Recognition of a Spirochaetota adenylate kinase by a minibinder

A protein surface that mixes charged side chains, nonpolar patches and exposed backbone poses a problem of compensation: a partner must displace water while repaying the polar groups that lose it. The site considered here, spread over several helices, loops and short strands, is such a surface. It belongs to adenylate kinase from Spirochaetota, an enzyme that transfers phosphate between adenine nucleotides, and the partner is a 94-residue minibinder. All structures and binding effects below come from computation and would have to be checked by experiment.

Target sequence: MNLIFLGPPGAGKGTVADLAKDVLGIPHISSGQLFREQIKIGSPLGKRVEATLKAGNLVDDETTIEFVRERLSRDDVARGYILDGFPRTIAQAEAMCVFSKPEAVINFSLTEEEILRRLEGRRVAPTTGRTYHILYNPPKVEGLDDETGETLIQRPDDKKEAILNRLEVYTRETRPLINHYREKNLLVPLDASPSPQEVLNQLLHLLKEKGIH

Starting binder: SEKEEFRRILRLLLEFMRKFYEKNGRLEEYEAFVKEEFELFSKTGNYKLLLENVFDTFEAEFPDEANFLMSEIFDGDEFSNEEIKEIFEDVFLR

A model of the two together, with the target as the first chain:
């Protein structure tokens, strides 16, 4: 069972992937985990990435593809995998098809309004790290930490403008991928607005209906 | 040790961001921002939040240049406040 998860920021796809890995008995493989692992062990791939980043350059598609190919060659993916954060480009998707074929590409969907509601309302107490949400987990006194009384802050990344910029980048980068997988009849839309457990139940139902085991 | 490996990764990411701003002619602006944030959070010792703010600011300012590696590699809970403090001092105040 080879699955790819696609979704915008705030969609909760990582949470659902962690839940699904336990039920399906397949590893959750995130792209960031692969980068970190190779650097830690000092592999030839990890050394190339270190040199690239020290020069102030981004990691290219060919290097990212090598990380994923190595990871998918391991014994623990014999029954399948959940791949999150890769592919991100058409070039990556086409290269992946040479060494592994996904059975479904799960597209987590949320409205822009729901994404904003989830992210924009987050607040943090600087001293304690205690988190709040102005709608879903508010402090006892507006704008103040329950324990210390300190002023809560909003991270720069949780401001409306920053959220909308990330959504624009995501939409622009992901639209070709969505079209690519839709044309191959691999795209499975998934409503991410319910709780992670309800989203997982929806996913398991859809996989069963499609005969993916 | 495993903590030393994570320290190396965090240093690498901070040095990447610093170098990236330098190549874009914004090094002084970025270093002033980081020094102001470091002073603010040093009063409370919450260097985890400092680190989150620096990464979130980079991603918000350069969304096209941010990639899954920068966002998904980093988990602030993997580092203590003392470890984050030391790495910021070494990268930005050495």
């Amino acid at each position: 069972m080879n699955l790819i998860f696609l979704g915008p920021p705030g969609a909760g796809k990582g949470t659902v992937a962690d839940l699904a890995k336990d039920v399906l008995g397949i590893p959750h493989i995130s792209s960031g985990q692969l980068f970190r692992e190779q650097i830690k062990i000092g592999s030839p791939l990890g050394k190339r990435v270190e040199a690239t980043l020290k020069a102030g350059n981004l990691v290219d598609d060919e290097t990212t593809i090598e990380f994923v190919r190595e990871r998918l060659s391991r014994d623990d993916v014999a029954r399948g995998y959940i791949l999150d954060g890769f592919p991100r480009t058409i070039a990556q998707a086409e290269a992946m098809c040479v060494f592994s074929k996904p059975e479904a590409v799960i597209n987590f969907s949320l409205t822009e309004e729901e994404i904003l509601r989830r992210l924009e309302g987050r607040r943090v107490a600087p001293t304690t790290g205690r988190t709040y949400h102005i709608l879903y987990n508010p402090p006892k006194v507006e704008g103040l930490d329950d324990e210390t009384g300190e002023t809560l802050i909003q991270r720069p990344d949780d401001k409306k403008e920053a959220i909308l910029n990330r959504l624009e980048v995501y939409t622009r980068e992901t639209r070709p991928l969505i079209n690519h997988y839709r044309e191959k009849n691999l795209l499975v839309p998934l409503d991410a607005s319910p709780s992670p457990q309800e989203v997982l139940n929806q996913l398991l139902h859809l996989l069963k209906e499609k005969g993916i085991h | 040790s495993e903590k030393e490996e994570f320290r190396r990764i965090l240093r690498l990411l901070l040095e990447f961001m610093r170098k990236f701003y330098e190549k874009n002619g914004r090094l002084e602006e970025y270093e002033a921002f980081v020094k102001e944030e470091f002073e603010l959070f040093s009063k409370t010792g919450n260097y985890k939040l400092l680190l989150e703010n620096v990464f979130d600011t980079f991603e918000a300012e350069f969304p096209d240049e941010a990639n899954f590696l920068m966002s998904e590699i980093f988990d602030g809970d993997e580092f203590s406040n003392e470890e984050i403090k030391e790495i910021f001092e070494d990268v930005f105040l050495r």

Each mutant is made from, and compared with, the current lead, which is initially the starting binder. Mutations are always in the binder, and residues of the target are identified as such.

1. L12E places a carboxylate in helix 1, where L12 rests against target E50, L53 and K54. The mutant ranks worse and is set aside. No reliable binding geometry emerges, but a plausible explanation is that glutamate gives up nonpolar contact with target L53 while bringing negative charge close to target E50.

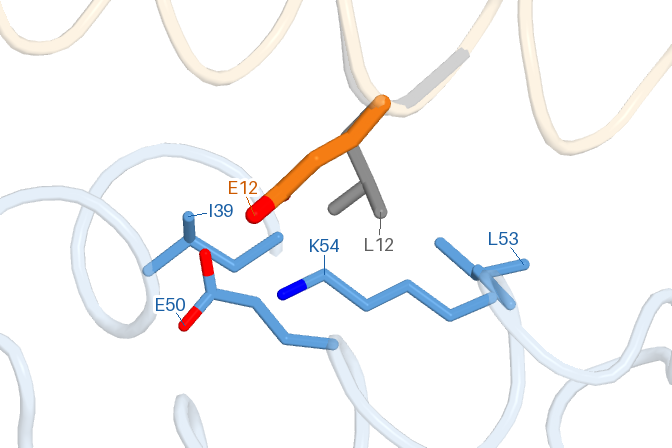
L12E is overlaid on the current lead's pose, with the old side chain gray, the new one orange, and target I39, E50, L53 and K54 blue. Each close-up shows one of several predicted models, with close polar atoms joined by dashes; only those that persist from model to model count as bonds in the text.

2. L12D puts a shorter acid in place of the same leucine, beside target E50, L53 and K54. Predicted binding is weaker, and L12 stays. The complex cannot be modelled with confidence. Aspartate presumably shares the drawbacks of glutamate, and it is also a poorer helix former.

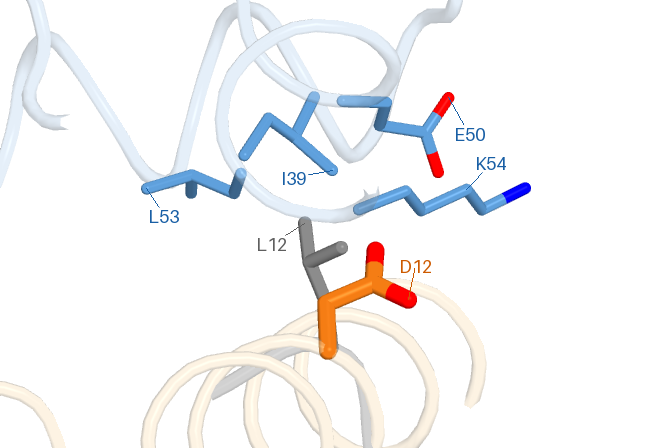
L12D is superimposed on the current lead's pose beside target I39, E50, L53 and K54.

3. I73F enlarges a loop residue that contacts target G32, F35 and R36 and hydrogen-bonds to that arginine through its backbone. The mutation is predicted to be tolerated, with no clear gain, and is not adopted. F73 touches only target R36, and nearby L69 loses contact with target F35 and V59. The larger ring apparently finds room without adding useful packing.

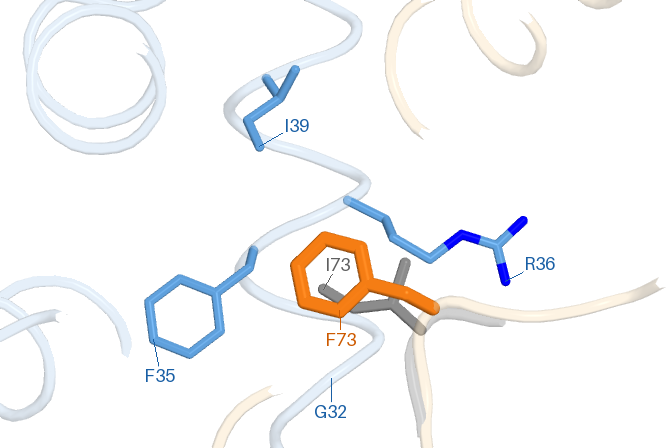
I73F is shown with target G32, F35, R36 and I39.

4. L12K introduces a positive charge where leucine meets target E50, L53 and K54. This mutant underperforms in silico, leaving the current lead in place. Its bound position is uncertain. Lysine could in principle pair with target E50, yet charges of both signs fare poorly here, which suggests that the loss of leucine's nonpolar packing is the common cause.

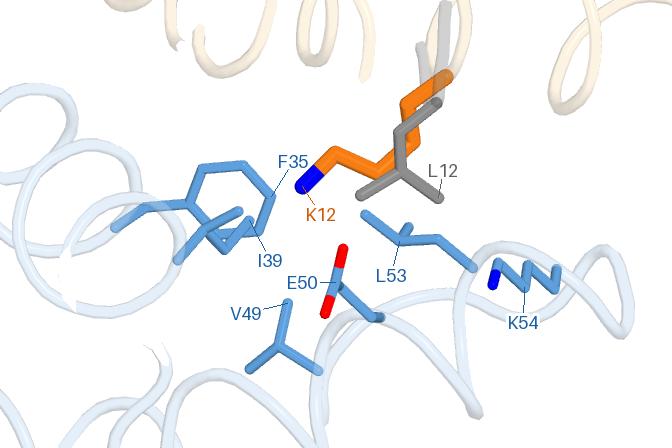
L12K is laid onto the current lead's pose among target F35, I39, V49, E50, L53 and K54.

5. R8L replaces a helix 1 arginine that forms a salt bridge with target E50 and a hydrogen bond to the backbone of target I39. The change is predicted to be damaging, so R8 is retained. There is no dependable model of the new contacts, but a leucine side chain can make neither polar interaction, which probably accounts for the decline.

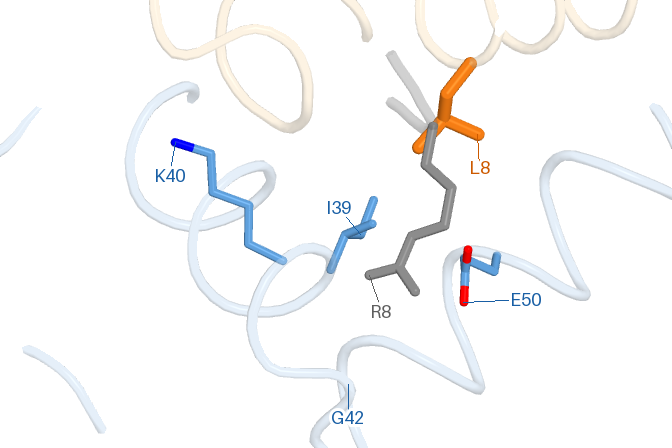
R8L is overlaid on the current lead's pose near target I39, K40, G42 and E50.

6. F6Y/L12K adds a hydroxyl to the helix 1 ring lying against target K40, and again substitutes lysine for the leucine beside target E50, L53 and K54. The pair ranks worse and is dropped. No well-defined complex results. Because L12K is unfavorable alone, it may explain the outcome, leaving the effect of F6Y unknown.

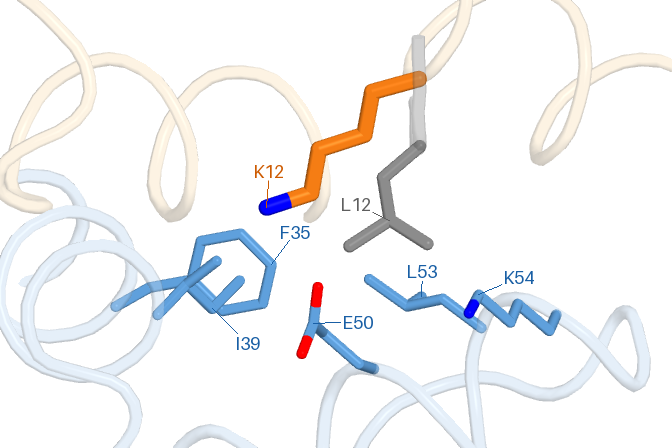
The L12K mutation of this pair is placed on the current lead's pose with target F35, I39, E50, L53 and K54.

7. F6K/F16D exchanges two aromatic residues of helix 1 for charged ones. F6 touches target K40, while F16 covers target L53, G56, N57 and L58. Weaker binding is predicted, and neither mutation is kept. The binder's placement is unresolved. Aspartate seems ill suited to a patch flanked by leucines, and lysine may repel target K40, but the two effects cannot be separated.

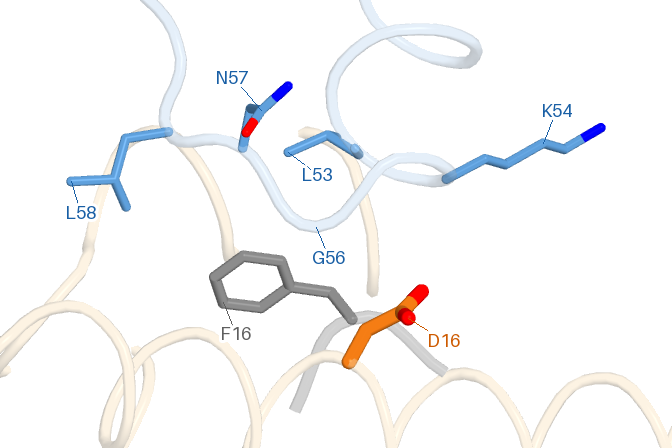
F16D is shown with target L53, K54, G56, N57 and L58.

8. E78D shortens a loop side chain that forms a salt bridge with target R36. The ranking is essentially unchanged, and the current lead stands. D78 has no persistent partner on the target, and L69 loses contact with target V59. The original salt bridge may contribute little, as is common for ion pairs exposed to water.

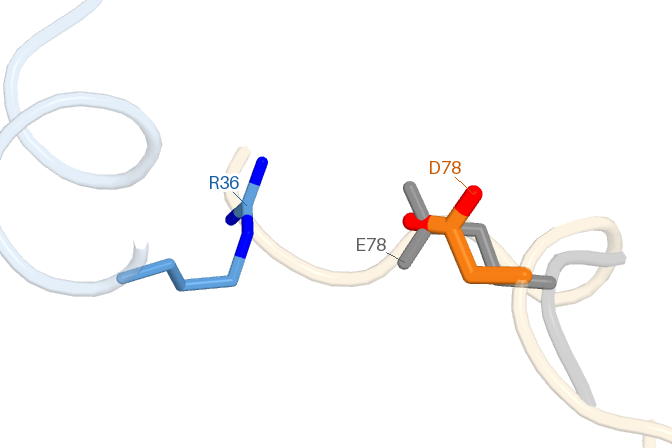
E78D appears alongside target R36.

9. K23Y alters a helix 1 lysine that lies against target G56, donates a hydrogen bond to its backbone and makes another with target N57. In silico, the mutant underperforms and is discarded. Its contacts cannot be assigned reliably. A rigid phenol is probably unable to reproduce the bonds that a flexible chain ending in an ammonium group makes with this target loop.

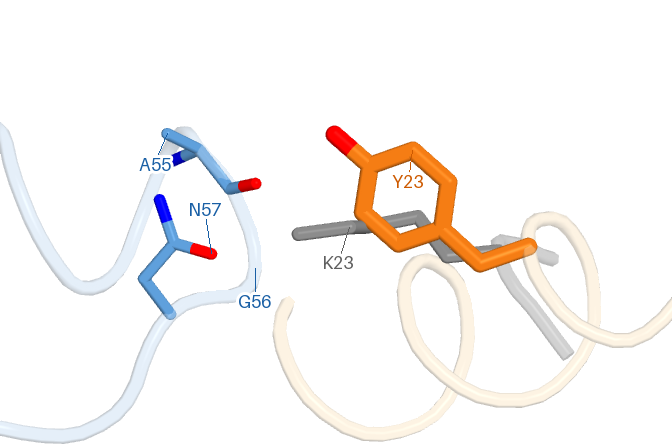
K23Y is superimposed on the current lead's pose next to target A55, G56 and N57.

10. T44A/T57R changes two threonines: T44 in helix 2 contacts target T127, and T57 in helix 3 only grazes target P156. Predicted binding is far stronger, and the mutant becomes the current lead. The binder shifts, with A44 against target P126 and R57 in a salt bridge with target D157. D56 no longer sits beside that target acid, although E52 loses its salt bridge to target R155. K19 gains a hydrogen bond to the backbone of target K54, F20 reaches target L58, and N53 meets target R155. Exchanging repulsion for attraction at target D157 is an appealing explanation, but the gain belongs to the pair and its rearranged interface.

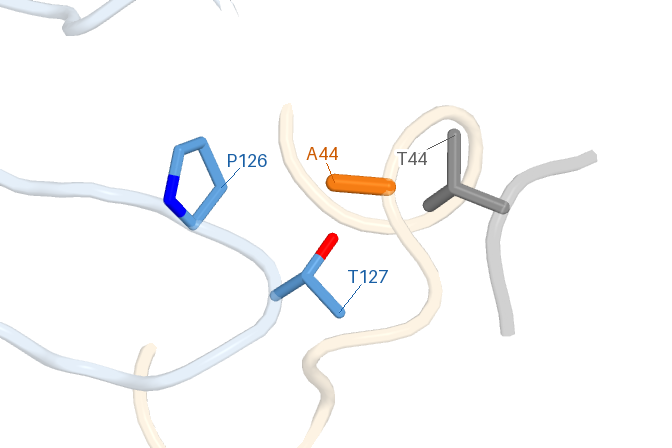
T44A is shown with target P126 and T127.

11. K19R preserves the charge of a helix 1 residue that touches target G56 and hydrogen-bonds to the backbone of target K54. The mutant ranks about level with the current lead and is not carried forward. R19 keeps the packing but not the hydrogen bond. Elsewhere, D64 gains a salt bridge with target R88, and R8 loses its bond to the backbone of target I39. These changes may roughly cancel.

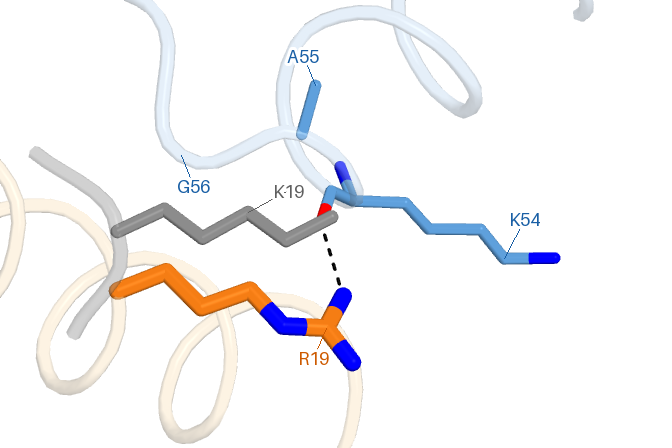
K19R is drawn beside target K54, A55 and G56.

12. F68V reduces a loop side chain that, in the current lead, nestles against target F35, L53 and V59. The substitution is predicted to be damaging, and F68 remains. V68 only brushes target G32 and R36. Although D64 pairs with target R88, the links from E2 to target K40, K23 to the backbone of target G56, and P63 to target E173 disappear. Valine is probably too short to reach the nonpolar cluster that the ring engages.

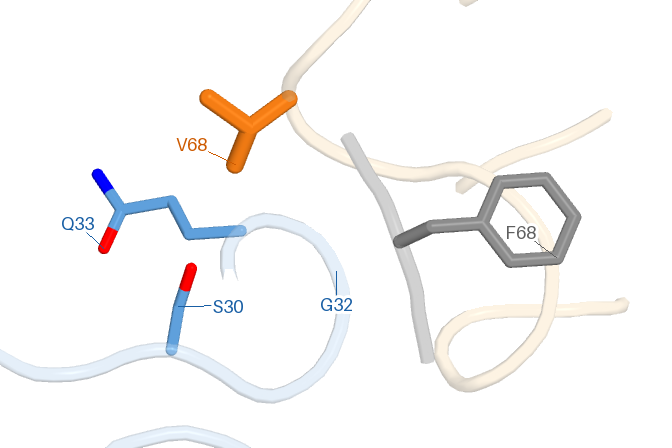
F68V is shown near target S30, G32 and Q33, with the earlier binder laid onto the mutant's pose.

13. K19E/K23Q reverses one charge on helix 1 and neutralizes another. Both lysines touch target G56; K19 hydrogen-bonds to the backbone of target K54, and K23 to target N57 and the backbone of target A55 and G56. The mutant ranks far worse, so both lysines are kept. No credible bound arrangement is found. Backbone carbonyls at the end of a target helix likely favor cationic donors and disfavor glutamate, although each mutation's share of the loss is unknown.

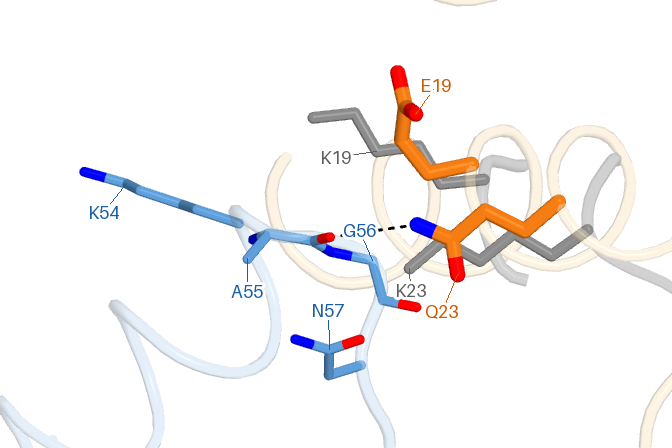
K19E/K23Q is shown with target K54, A55, G56 and N57.

14. F16Y/L49G adds a hydroxyl to the ring contacting target L53 and G56, and removes a helix 3 side chain that touches target V124. Binding is predicted to be weaker, and the pair is not retained. Y16 spans target L53, G56, N57 and L58, whereas G49 makes no lasting contact. E52 and D56 gain salt bridges to target R122, but D56 nears the like charge of target D158, and K19, F20 and K23 lose interactions with target K54, L58 and G56, respectively. Glycine may cost packing and helix stability, or tyrosine may disturb its neighbors; neither is tested alone.

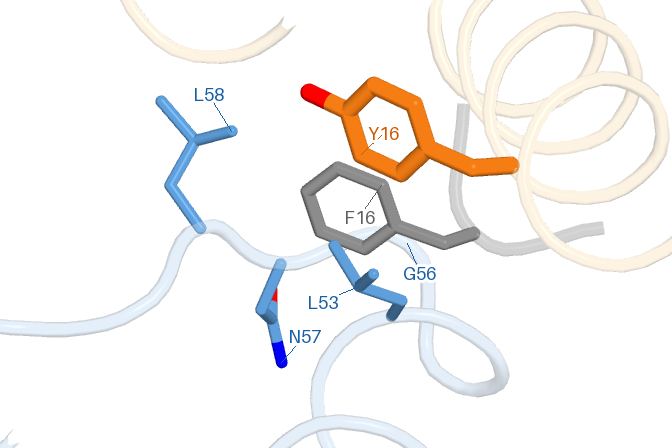
F16Y appears with target L53, G56, N57 and L58.

15. A66N introduces an amide at a loop position whose backbone hydrogen-bonds to target R88. The mutant outperforms the current lead in silico and replaces it. N66 makes only glancing contact with target L58, the bond to target R88 is gone, and K23 loses its bond to the backbone of target G56. These contacts do not explain the improvement, though an effect on loop conformation is possible.

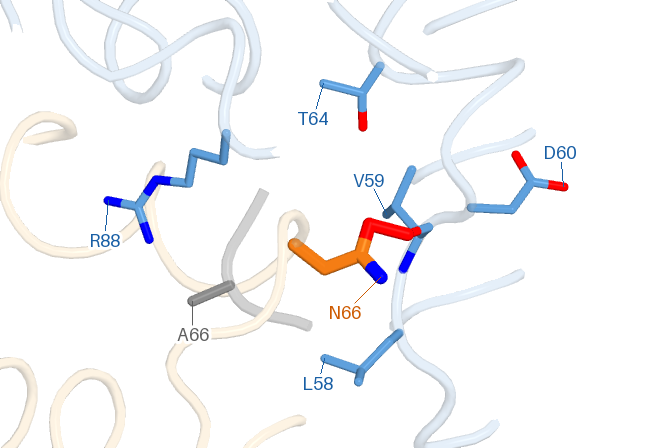
A66N is shown among target L58, V59, D60, T64 and R88.

16. F6D substitutes an acid for the helix 1 phenylalanine, which now leans on target R36. The mutation is predicted to be advantageous and joins the current lead. D6 forms salt bridges with target R36 and K40. In addition, K43 meets target T128, E78 settles against target R36, and E72 makes a backbone-to-backbone hydrogen bond with target Q33, while R8 loses its bond to the backbone of target I39. The neighboring cations plausibly suit a carboxylate better than an aromatic ring.

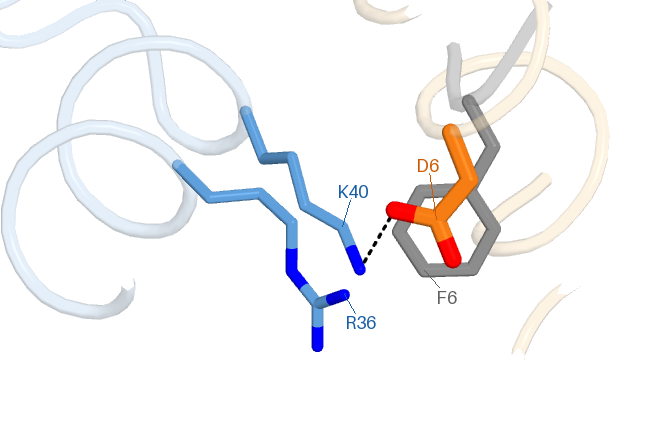
F6D is drawn with target R36 and K40.

17. R57N puts a shorter, neutral side chain in place of the helix 3 arginine paired with target D157. The mutant ranks worse, and R57 is preserved. The asparagine finds no stable partner. Nearby contacts reshuffle: F41, A44 and L49 gain packing with target I153, P126 and V124, respectively, while E37 loses its salt bridge to target R155 and L40 leaves target V124 and P126. This single mutation supports the inference that arginine's charge and reach matter here.

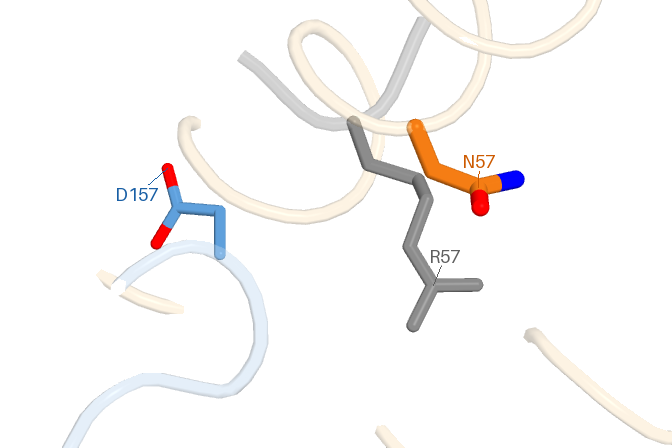
R57N is shown beside target D157.

The best design overall is mutant 16, which carries F6D/T44A/T57R/A66N. It ranks far better than the starting binder, and its interface is predicted with confidence.

Final binder: SEKEEDRRILRLLLEFMRKFYEKNGRLEEYEAFVKEEFELFSKAGNYKLLLENVFDRFEAEFPDENNFLMSEIFDGDEFSNEEIKEIFEDVFLR

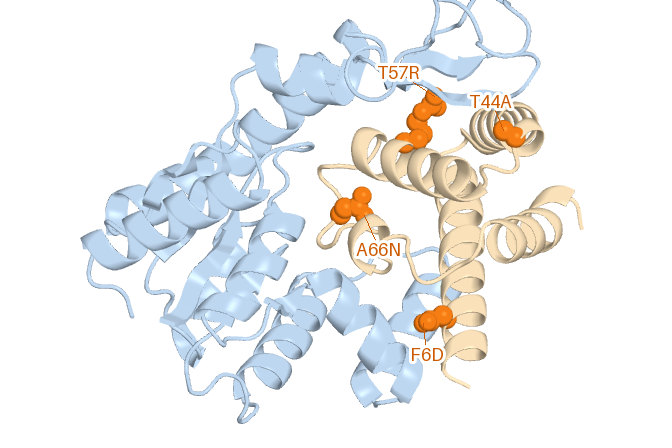
The final complex has the target in pale blue and the binder in pale orange, with orange spheres marking the side chains that differ from the start.

Against this target, the predictions favor nonpolar packing bordered by well-matched charges. The packing comes from leucine at binder position 12 against target L53 and a large hydrophobic side chain at 68 against target F35 and V59. F16 and F20 extend it over target L58, although F16 is varied only in pairs and F20 not at all. Helix 2 supplies further modelled contact around target V124 and P126.

Around these patches, the favored binder has an acid at position 6 for target R36 and K40, arginine at 8 for target E50, and arginine at 57 for target D157. Cationic hydrogen-bond donors at 19 and 23 suit the target segment from K54 to N57, with arginine tolerated at 19. Asparagine is preferred to alanine at 66 for unclear reasons, while the separate value of A44 is untested. Positions 73 and 78 accept the similar side chains tried there without benefit. The changes to avoid, by these predictions, are a charge of either sign at 12, a small side chain at 68, and removal of the positive groups at 8, at 57 or from the pair at 19 and 23.